A binder for this site on the Tsi6 domain-containing protein of Pseudomonas had to cover greasy and charged side chains lying side by side. The largely helical surface set leucine, alanine and isoleucine among acidic and basic residues, whose charges are costly to bury without a partner. All structures and binding outcomes described here were computed, not measured.

Target sequence: MKPTTPLEYVDKALALAIDRQNRIPGFPVYATVIDQLKYIRAVFDGTEKDKSKLHRLTIGTIAAKEFEPTDEALAVALLHVYYIAEQSANGLKIRLPGEK

Starting nanobody sequence: QVQLQESGGGLVQAGGSLRLSCTTSGLTLSNAYLSWFRQAPGEEREFVGAISGSTGGTDYADSVKGRFTISRDNAKNTFYLQMNSLKTEDTAVYYCAALQEDPSNSFLIELYWGQGTQVTVSS

Computed backbone of the complex, before any changes:
């Protein structure tokens, strides 16, 4: 796959989500997604030490329910981040999407 | 203030090449996630590709893989989109964008946009 680090996956998802929010600023789901992505980003770059919220992420459900039928690029980006974040939450060695 | 400006757009024959430039001011390229988007008439804006300012890692939409290459020149505060083997379906307004943390607060992340440049690929 194209991104080579967990942080690059998050930054791709952030760029997409912020672009969508800029085009439809009244849809509150984008703000929810962006807030979670910023938290995940801070965990991945080491500035956030409290990893407990990784167990309560909703971006995977949001990707499947809101975006998979309407915004495949954003849905895939969110699912990639969720896949990485879930491994981090469980203390696993991180595998990037497509490394299996 | 952060500013981005695209240049290099124009008319090109199918199979041809173009190189777009995005000149930036007010940001540090090595701290940014630098991306290209495009929007065809009647279509939604779509991701084309990106380069990580910190790692140099690149990412491309499936539709442009193998034909487009993103690069950067930190000394010139500029990043580029090299477009080869152009197809009529590549016709669009191309936008550069930069995602960067606010230098005073890493939780303040902003996405900055250029004004767009037209690329027209004729058969």
């Amino acid at each position: 796959m194209k991104p080579t680090t967990p942080l690059e996956y998050v930054d791709k998802a952030l760029a997409l989500a912020i672009d969508r929010q800029n085009r439809i600023p009244g849809f509150p789901v984008y703000a929810t997604v962006i807030d979670q992505l910023k938290y995940i980003r801070a965990v991945f770059d080491g500035t956030e030490k409290d990893k407990s919220k990784l167990h309560r992420l909703t971006i995977g459900t949001i990707a499947a329910k809101e975006f998979e039928p309407t915004d495949e690029a954003l849905a895939v980006a969110l699912l990639h981040v969720y896949y990485i974040a879930e491994q981090s939450a469980n203390g696993l060695k991180i595998r990037l999407p497509g490394e299996k | 203030q952060v500013q981005l400006q695209e240049s290099g757009g124009g008319l090109v024959q199918a199979g041809g090449s173009l190189r777009l430039s995005c000149t930036t001011s007010g940001l540090t390229l090595s701290n940014a996630y630098l991306s290209w988007f495009r929007q065809a008439p009647g279509e939604e804006r779509e991701f084309v590709g990106a380069i990580s300012g910190s790692t140099g890692g690149t990412d491309y939409a499936d539709s442009v893989k193998g034909r487009f290459t993103i690069s950067r020149d930190n000394a010139k505060n500029t990043f580029y989109l090299q477009m080869n083997s152009l197809k009529t379906e590549d016709t669009a307004v191309y936008y550069c964008a930069a995602l960067q943390e606010d230098p005073s607060n890493s939780f303040l992340i902003e996405l900055y946009w250029g004004q767009g440049t037209q690329v027209t690929v004729s058969s």

Residues are numbered sequentially along each chain, without an antibody numbering scheme. Each variant was compared with the baseline, the best design up to that point.

## Isoleucine at 29

The first variant put isoleucine in place of the binder's Leu29, a CDR1 residue with no steady target contact. In terms of predicted binding, this was a step backward from the baseline. No reliable bound arrangement emerged, and the contacts did not explain why.

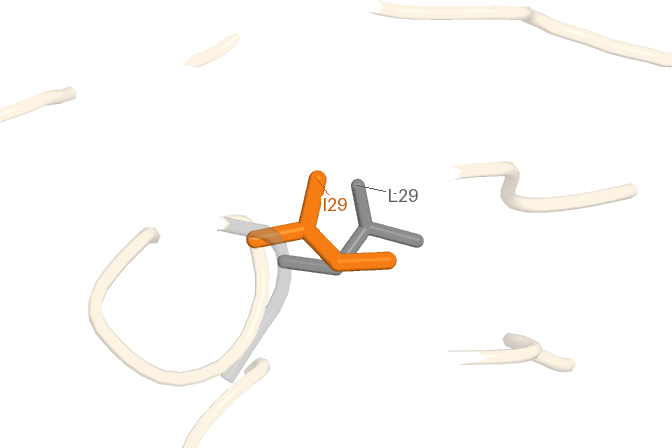
Isoleucine in place of Leu29, with no target residue near enough to draw; close-ups show the old side chain gray, the new one orange and target residues blue. These views use one predicted model apiece and draw its polar contacts as dashes; the text goes by what most predictions agree on, which may be fewer bonds.

## Asparagine at 55

Asparagine replaced Thr55 in CDR2, which hydrogen-bonded to the target's Glu8. Under this variant, the modelled interaction was strongly disfavoured, and the binder's placement became uncertain. Asparagine can also donate a hydrogen bond, but its longer reach may have suited the carboxylate less well than threonine's hydroxyl.

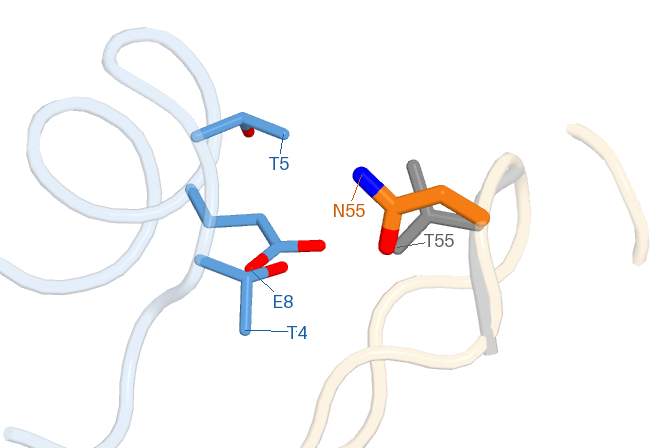
Asparagine in place of Thr55, laid onto the baseline pose near the target's Thr4, Thr5 and Glu8.

## Alanine at 99

Alanine took the place of Leu99 in CDR3, which rested against the target's Asp11 and Leu14. The baseline was predicted to be much the better binder. The variant found no dependable pose, plausibly because a methyl group could not reproduce leucine's fit against that helix.

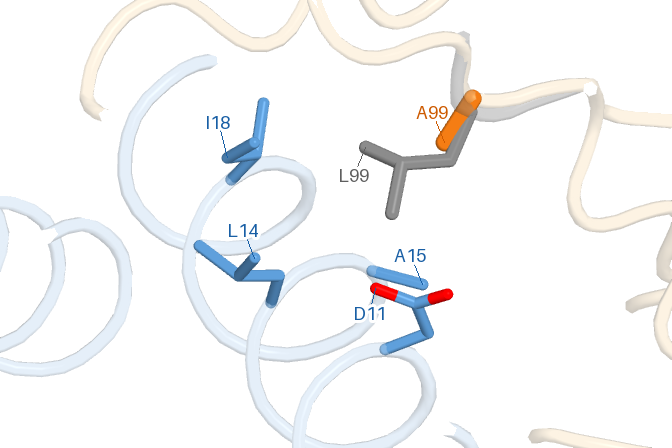
Alanine in place of Leu99, laid onto the baseline pose near the target's Asp11, Leu14, Ala15 and Ile18.

## Glutamine at 52

Glutamine was substituted for Ser52, a CDR2 residue lying against the target's Glu8. For computed binding, this was a large setback, with no convincing complex. The longer side chain probably lacked room where serine had fitted.

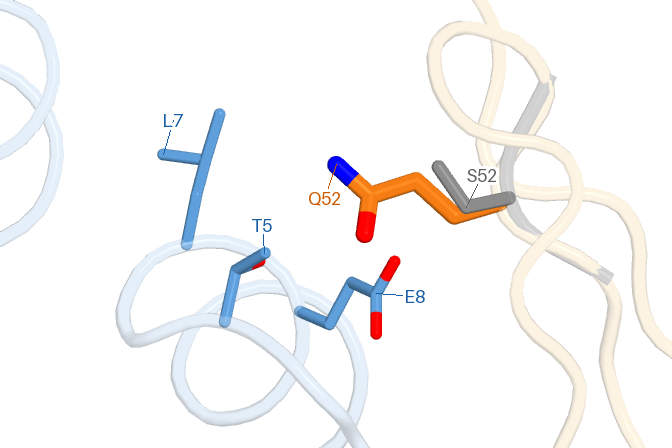
Glutamine in place of Ser52, laid onto the baseline pose near the target's Thr5, Leu7 and Glu8.

## Isoleucine at 110

This variant had isoleucine in place of Glu110, a CDR3 residue without lasting target contact. Interaction was predicted to be strongly favoured, and the variant became the baseline. Isoleucine made no steady contact either, so direct recognition did not explain the gain. Removing a charge or adding a β-branched residue may have helped arrange the loop, whose neighbouring Ile109 and Leu111 did touch the target.

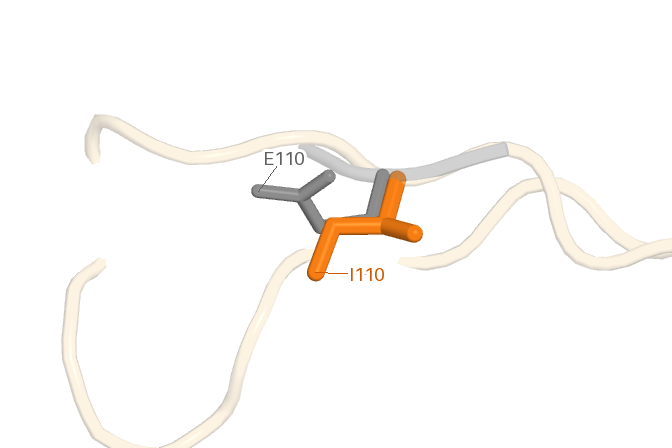
Isoleucine in place of Glu110, with no target residue near enough to draw.

## Phenylalanine at 111

Phenylalanine replaced Leu111 in CDR3, which nestled against the target's Ala15, Ile18 and Asp19. The Ile110 baseline was expected to bind far better. The variant could not be placed reliably, suggesting that a broad, rigid ring fitted poorly here despite being hydrophobic.

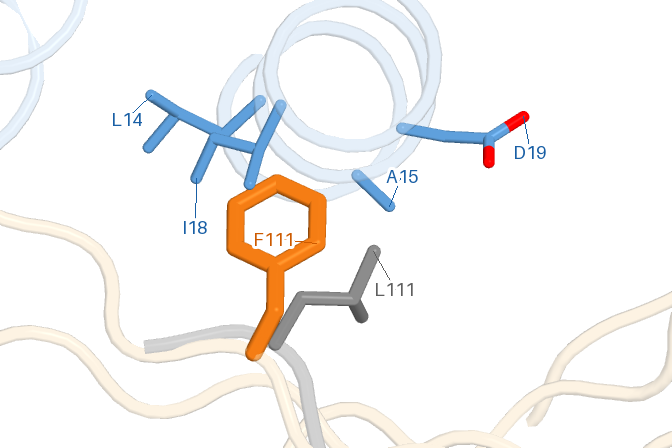
Phenylalanine in place of Leu111, laid onto the baseline pose near the target's Leu14, Ala15, Ile18 and Asp19.

## Glutamine at 101

Glutamine took the place of Glu101 in CDR3, which formed a salt bridge with the target's Arg41. In terms of modelled binding, this was an improvement, and it joined Ile110 in the baseline. Glutamine lay against Arg41 and hydrogen-bonded to it. In the starting design, the glutamate had also been close to the target's Asp45, so a neutral amide may have kept a polar partnership while avoiding repulsion.

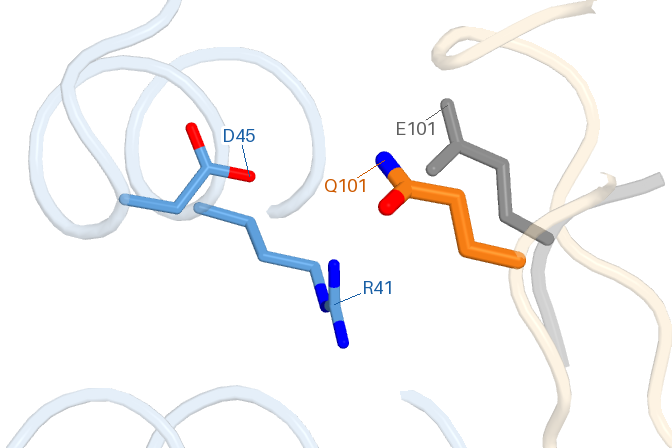
Glutamine in place of Glu101, with the target's Arg41 and Asp45.

## Threonine at 99

Threonine was substituted for the binder's Leu99, still in contact with the target's Asp11 and Leu14. The predicted interaction was heavily disfavoured, and no trustworthy pose appeared. Shorter and more polar, threonine presumably could not supply leucine's hydrophobic contact.

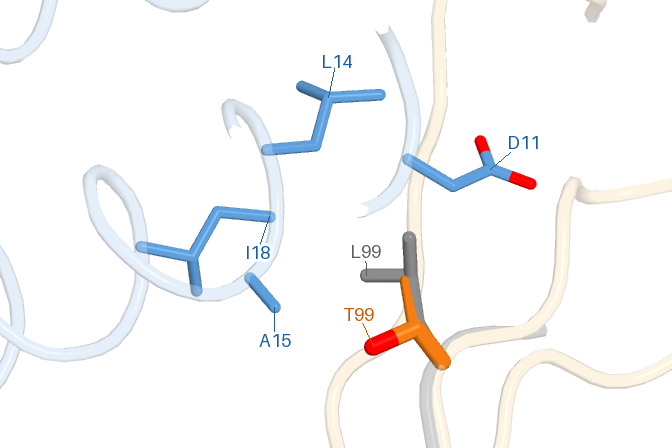
Threonine in place of Leu99, laid onto the baseline pose near the target's Asp11, Leu14, Ala15 and Ile18.

## Phenylalanine at 111, with Gln101

Phenylalanine in place of the binder's Leu111, which touched the target's Ala15, Ile18 and Asp19, was tried again with Gln101 present. The baseline remained by far the better predicted binder, and the variant's position was again unresolved. The same result in two backgrounds pointed to a local mismatch of shape.

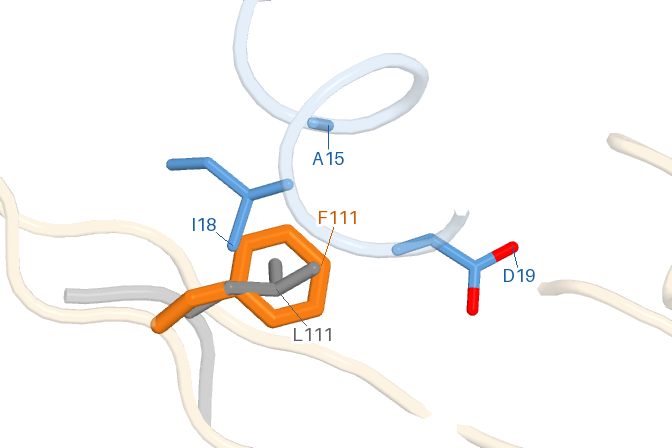
Phenylalanine in place of Leu111, laid onto the Gln101 baseline's pose near the target's Ala15, Ile18 and Asp19.

## Tryptophan at 59

Tryptophan replaced Asp59 in CDR2, which touched the target's Lys2, Pro3 and Lys12 and formed a salt bridge with Lys12. For computed binding, this was a long step backward, leaving no credible pose. The change removed a charge partner and added considerable bulk, and either could have been responsible.

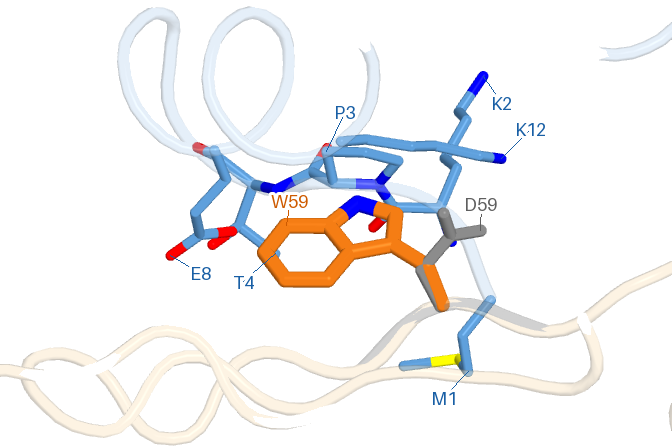
Tryptophan in place of Asp59, laid onto the baseline pose near target residues including Lys2, Pro3, Glu8 and Lys12.

## Histidine at 52

Histidine took the place of the binder's Ser52, beside the target's Glu8. Under this variant, predicted interaction was sharply disfavoured. Histidine still touched Glu8 and gained a hydrogen bond to the target's Asp11, but the binder shifted. As with glutamine, size seemed the likely difficulty, and the new bond did not compensate.

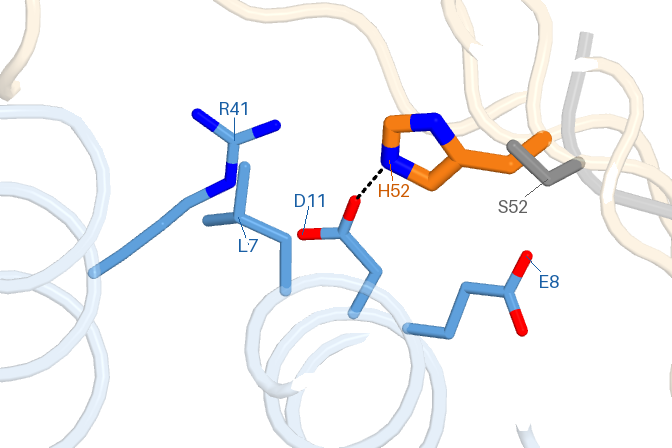
Histidine in place of Ser52, with the target's Leu7, Glu8, Asp11 and Arg41.

## Methionine at 99

Methionine was substituted for the binder's Leu99, the partner of the target's Asp11 and Leu14. The baseline was expected to outperform it by a wide margin. The binder adopted a different pose, with methionine against the target's Phe27 and Pro28. Similar size and hydrophobicity were apparently insufficient without leucine's branched shape.

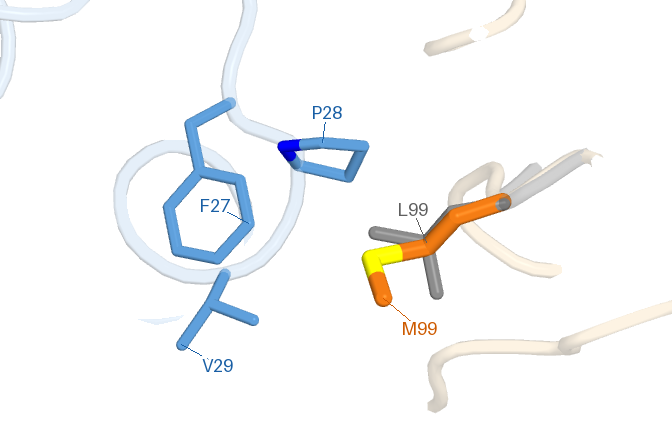
Methionine in place of Leu99, with the old binder laid onto the new pose near the target's Phe27, Pro28 and Val29.

## Valine at 99

Valine stood in for the binder's Leu99 and its contacts with the target's Asp11 and Leu14. In terms of predicted binding, this was a large loss, with no well-defined complex. Valine is branched and nonpolar, but being one carbon shorter it may have fallen short of the target helix.

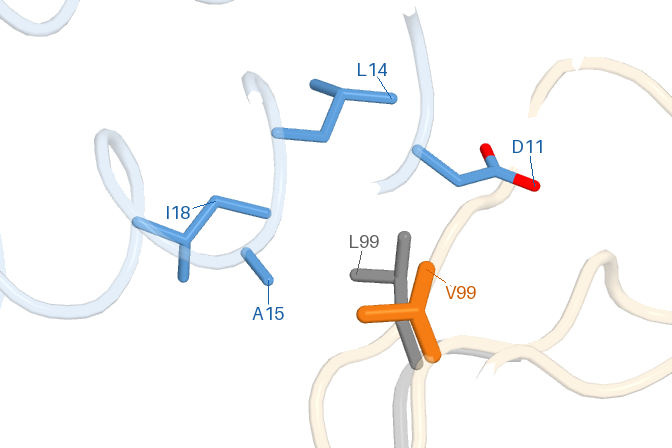
Valine in place of Leu99, with the target's Asp11, Leu14, Ala15 and Ile18.

## Arginine at 99

Arginine replaced the binder's Leu99, next to the target's Asp11 and Leu14. The modelled interaction was strongly disfavoured, and the docking was uncertain. Although arginine could in principle pair with Asp11, its long, charged side chain probably suited the space beside Leu14 poorly.

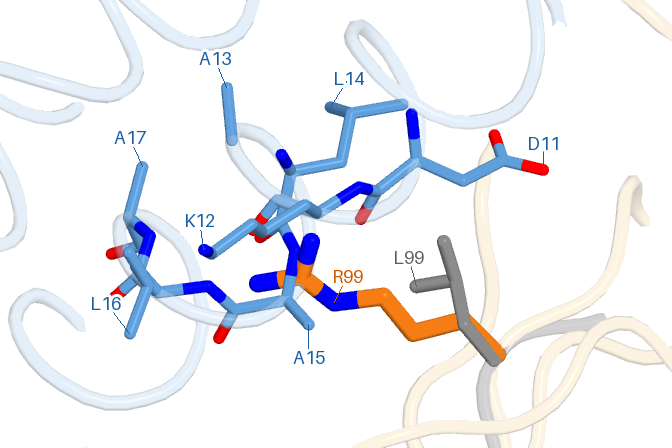
Arginine in place of Leu99, laid onto the baseline pose along the target's Asp11 to Ala17.

## Aspartate at 109

Aspartate took the place of Ile109 in CDR3, which lay against the target's Leu14 and Lys38. The baseline was much the stronger binder in the prediction. Aspartate only grazed the target's Ile18 and Lys38, and the backbone hydrogen bond from the binder's Phe107 to Lys38 disappeared. Isoleucine had probably held the loop in place by covering Leu14 and the lysine's hydrocarbon stem, a role an opposite charge could not fill.

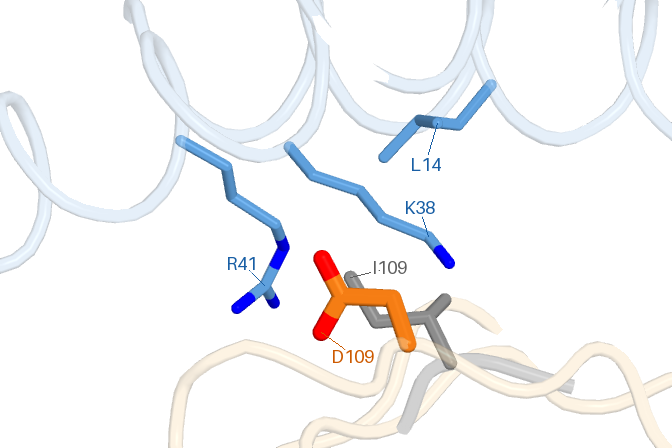
Aspartate in place of Ile109, with the target's Leu14, Lys38 and Arg41.

## Isoleucine at 108

Isoleucine was substituted for Leu108, a CDR3 residue with no persistent target contact. For computed binding, this was an improvement, and the change was kept. Isoleucine also stayed out of steady contact, so an effect on loop shape was possible but unproven.

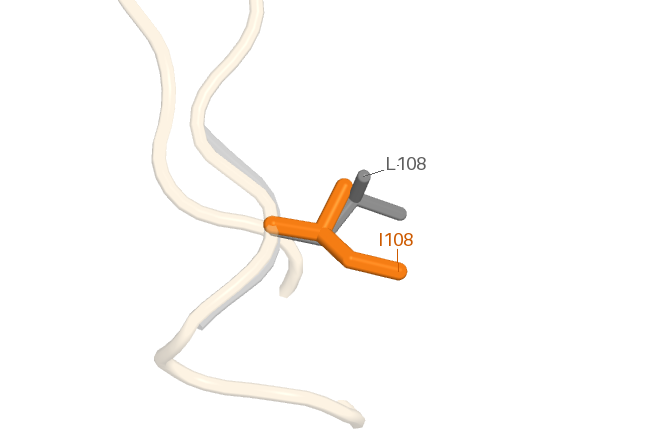
Isoleucine in place of Leu108, with no target residue near enough to draw.

## The resulting design

The best design carried Gln101, Ile108 and Ile110, all in CDR3. It was predicted to bind far better than the starting nanobody, with a confidently modelled interface. None of the three held a steady target contact in that model, including Gln101, despite its earlier bond to Arg41.

Final nanobody sequence: QVQLQESGGGLVQAGGSLRLSCTTSGLTLSNAYLSWFRQAPGEEREFVGAISGSTGGTDYADSVKGRFTISRDNAKNTFYLQMNSLKTEDTAVYYCAALQQDPSNSFIIILYWGQGTQVTVSS

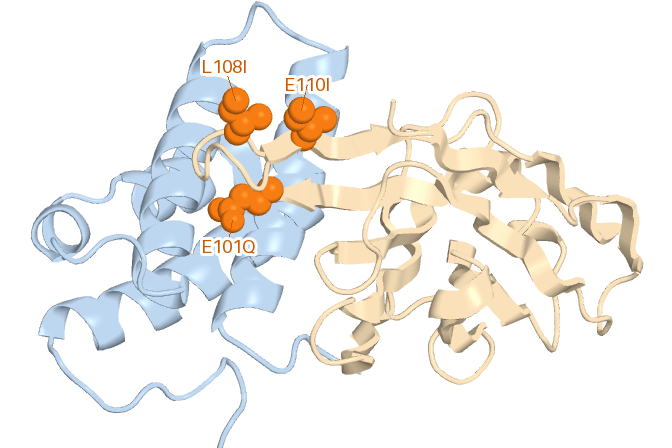
The whole final complex, with the target pale blue, the binder pale orange and the changed side chains as orange spheres.

## What the site asked of a binder

The predictions favoured aliphatic side chains of particular shapes in CDR3: Leu99 against the target's Asp11 and Leu14, Ile109 against Leu14 and Lys38, and Leu111 against Ala15, Ile18 and Asp19. In CDR2 they favoured a small Ser52 and a hydrogen-bonding Thr55 at the target's Glu8, and an acidic Asp59 at Lys12.

Other binder contacts persisted but were never varied. Tyr33 met the target's Asp11 and Lys12, the framework's Phe37 and Phe47 covered Leu16, and Arg45 and Trp113 engaged Asp19, the arginine through a salt bridge.

The predictions argued against extra bulk at binder positions 52, 59 and 111, a carboxylate at 109, isoleucine at 29, asparagine at 55 and every replacement tried for Leu99. They favoured keeping the close-fitting contacts intact and adjusting the loop around them, with a neutral amide at 101 and isoleucines at 108 and 110.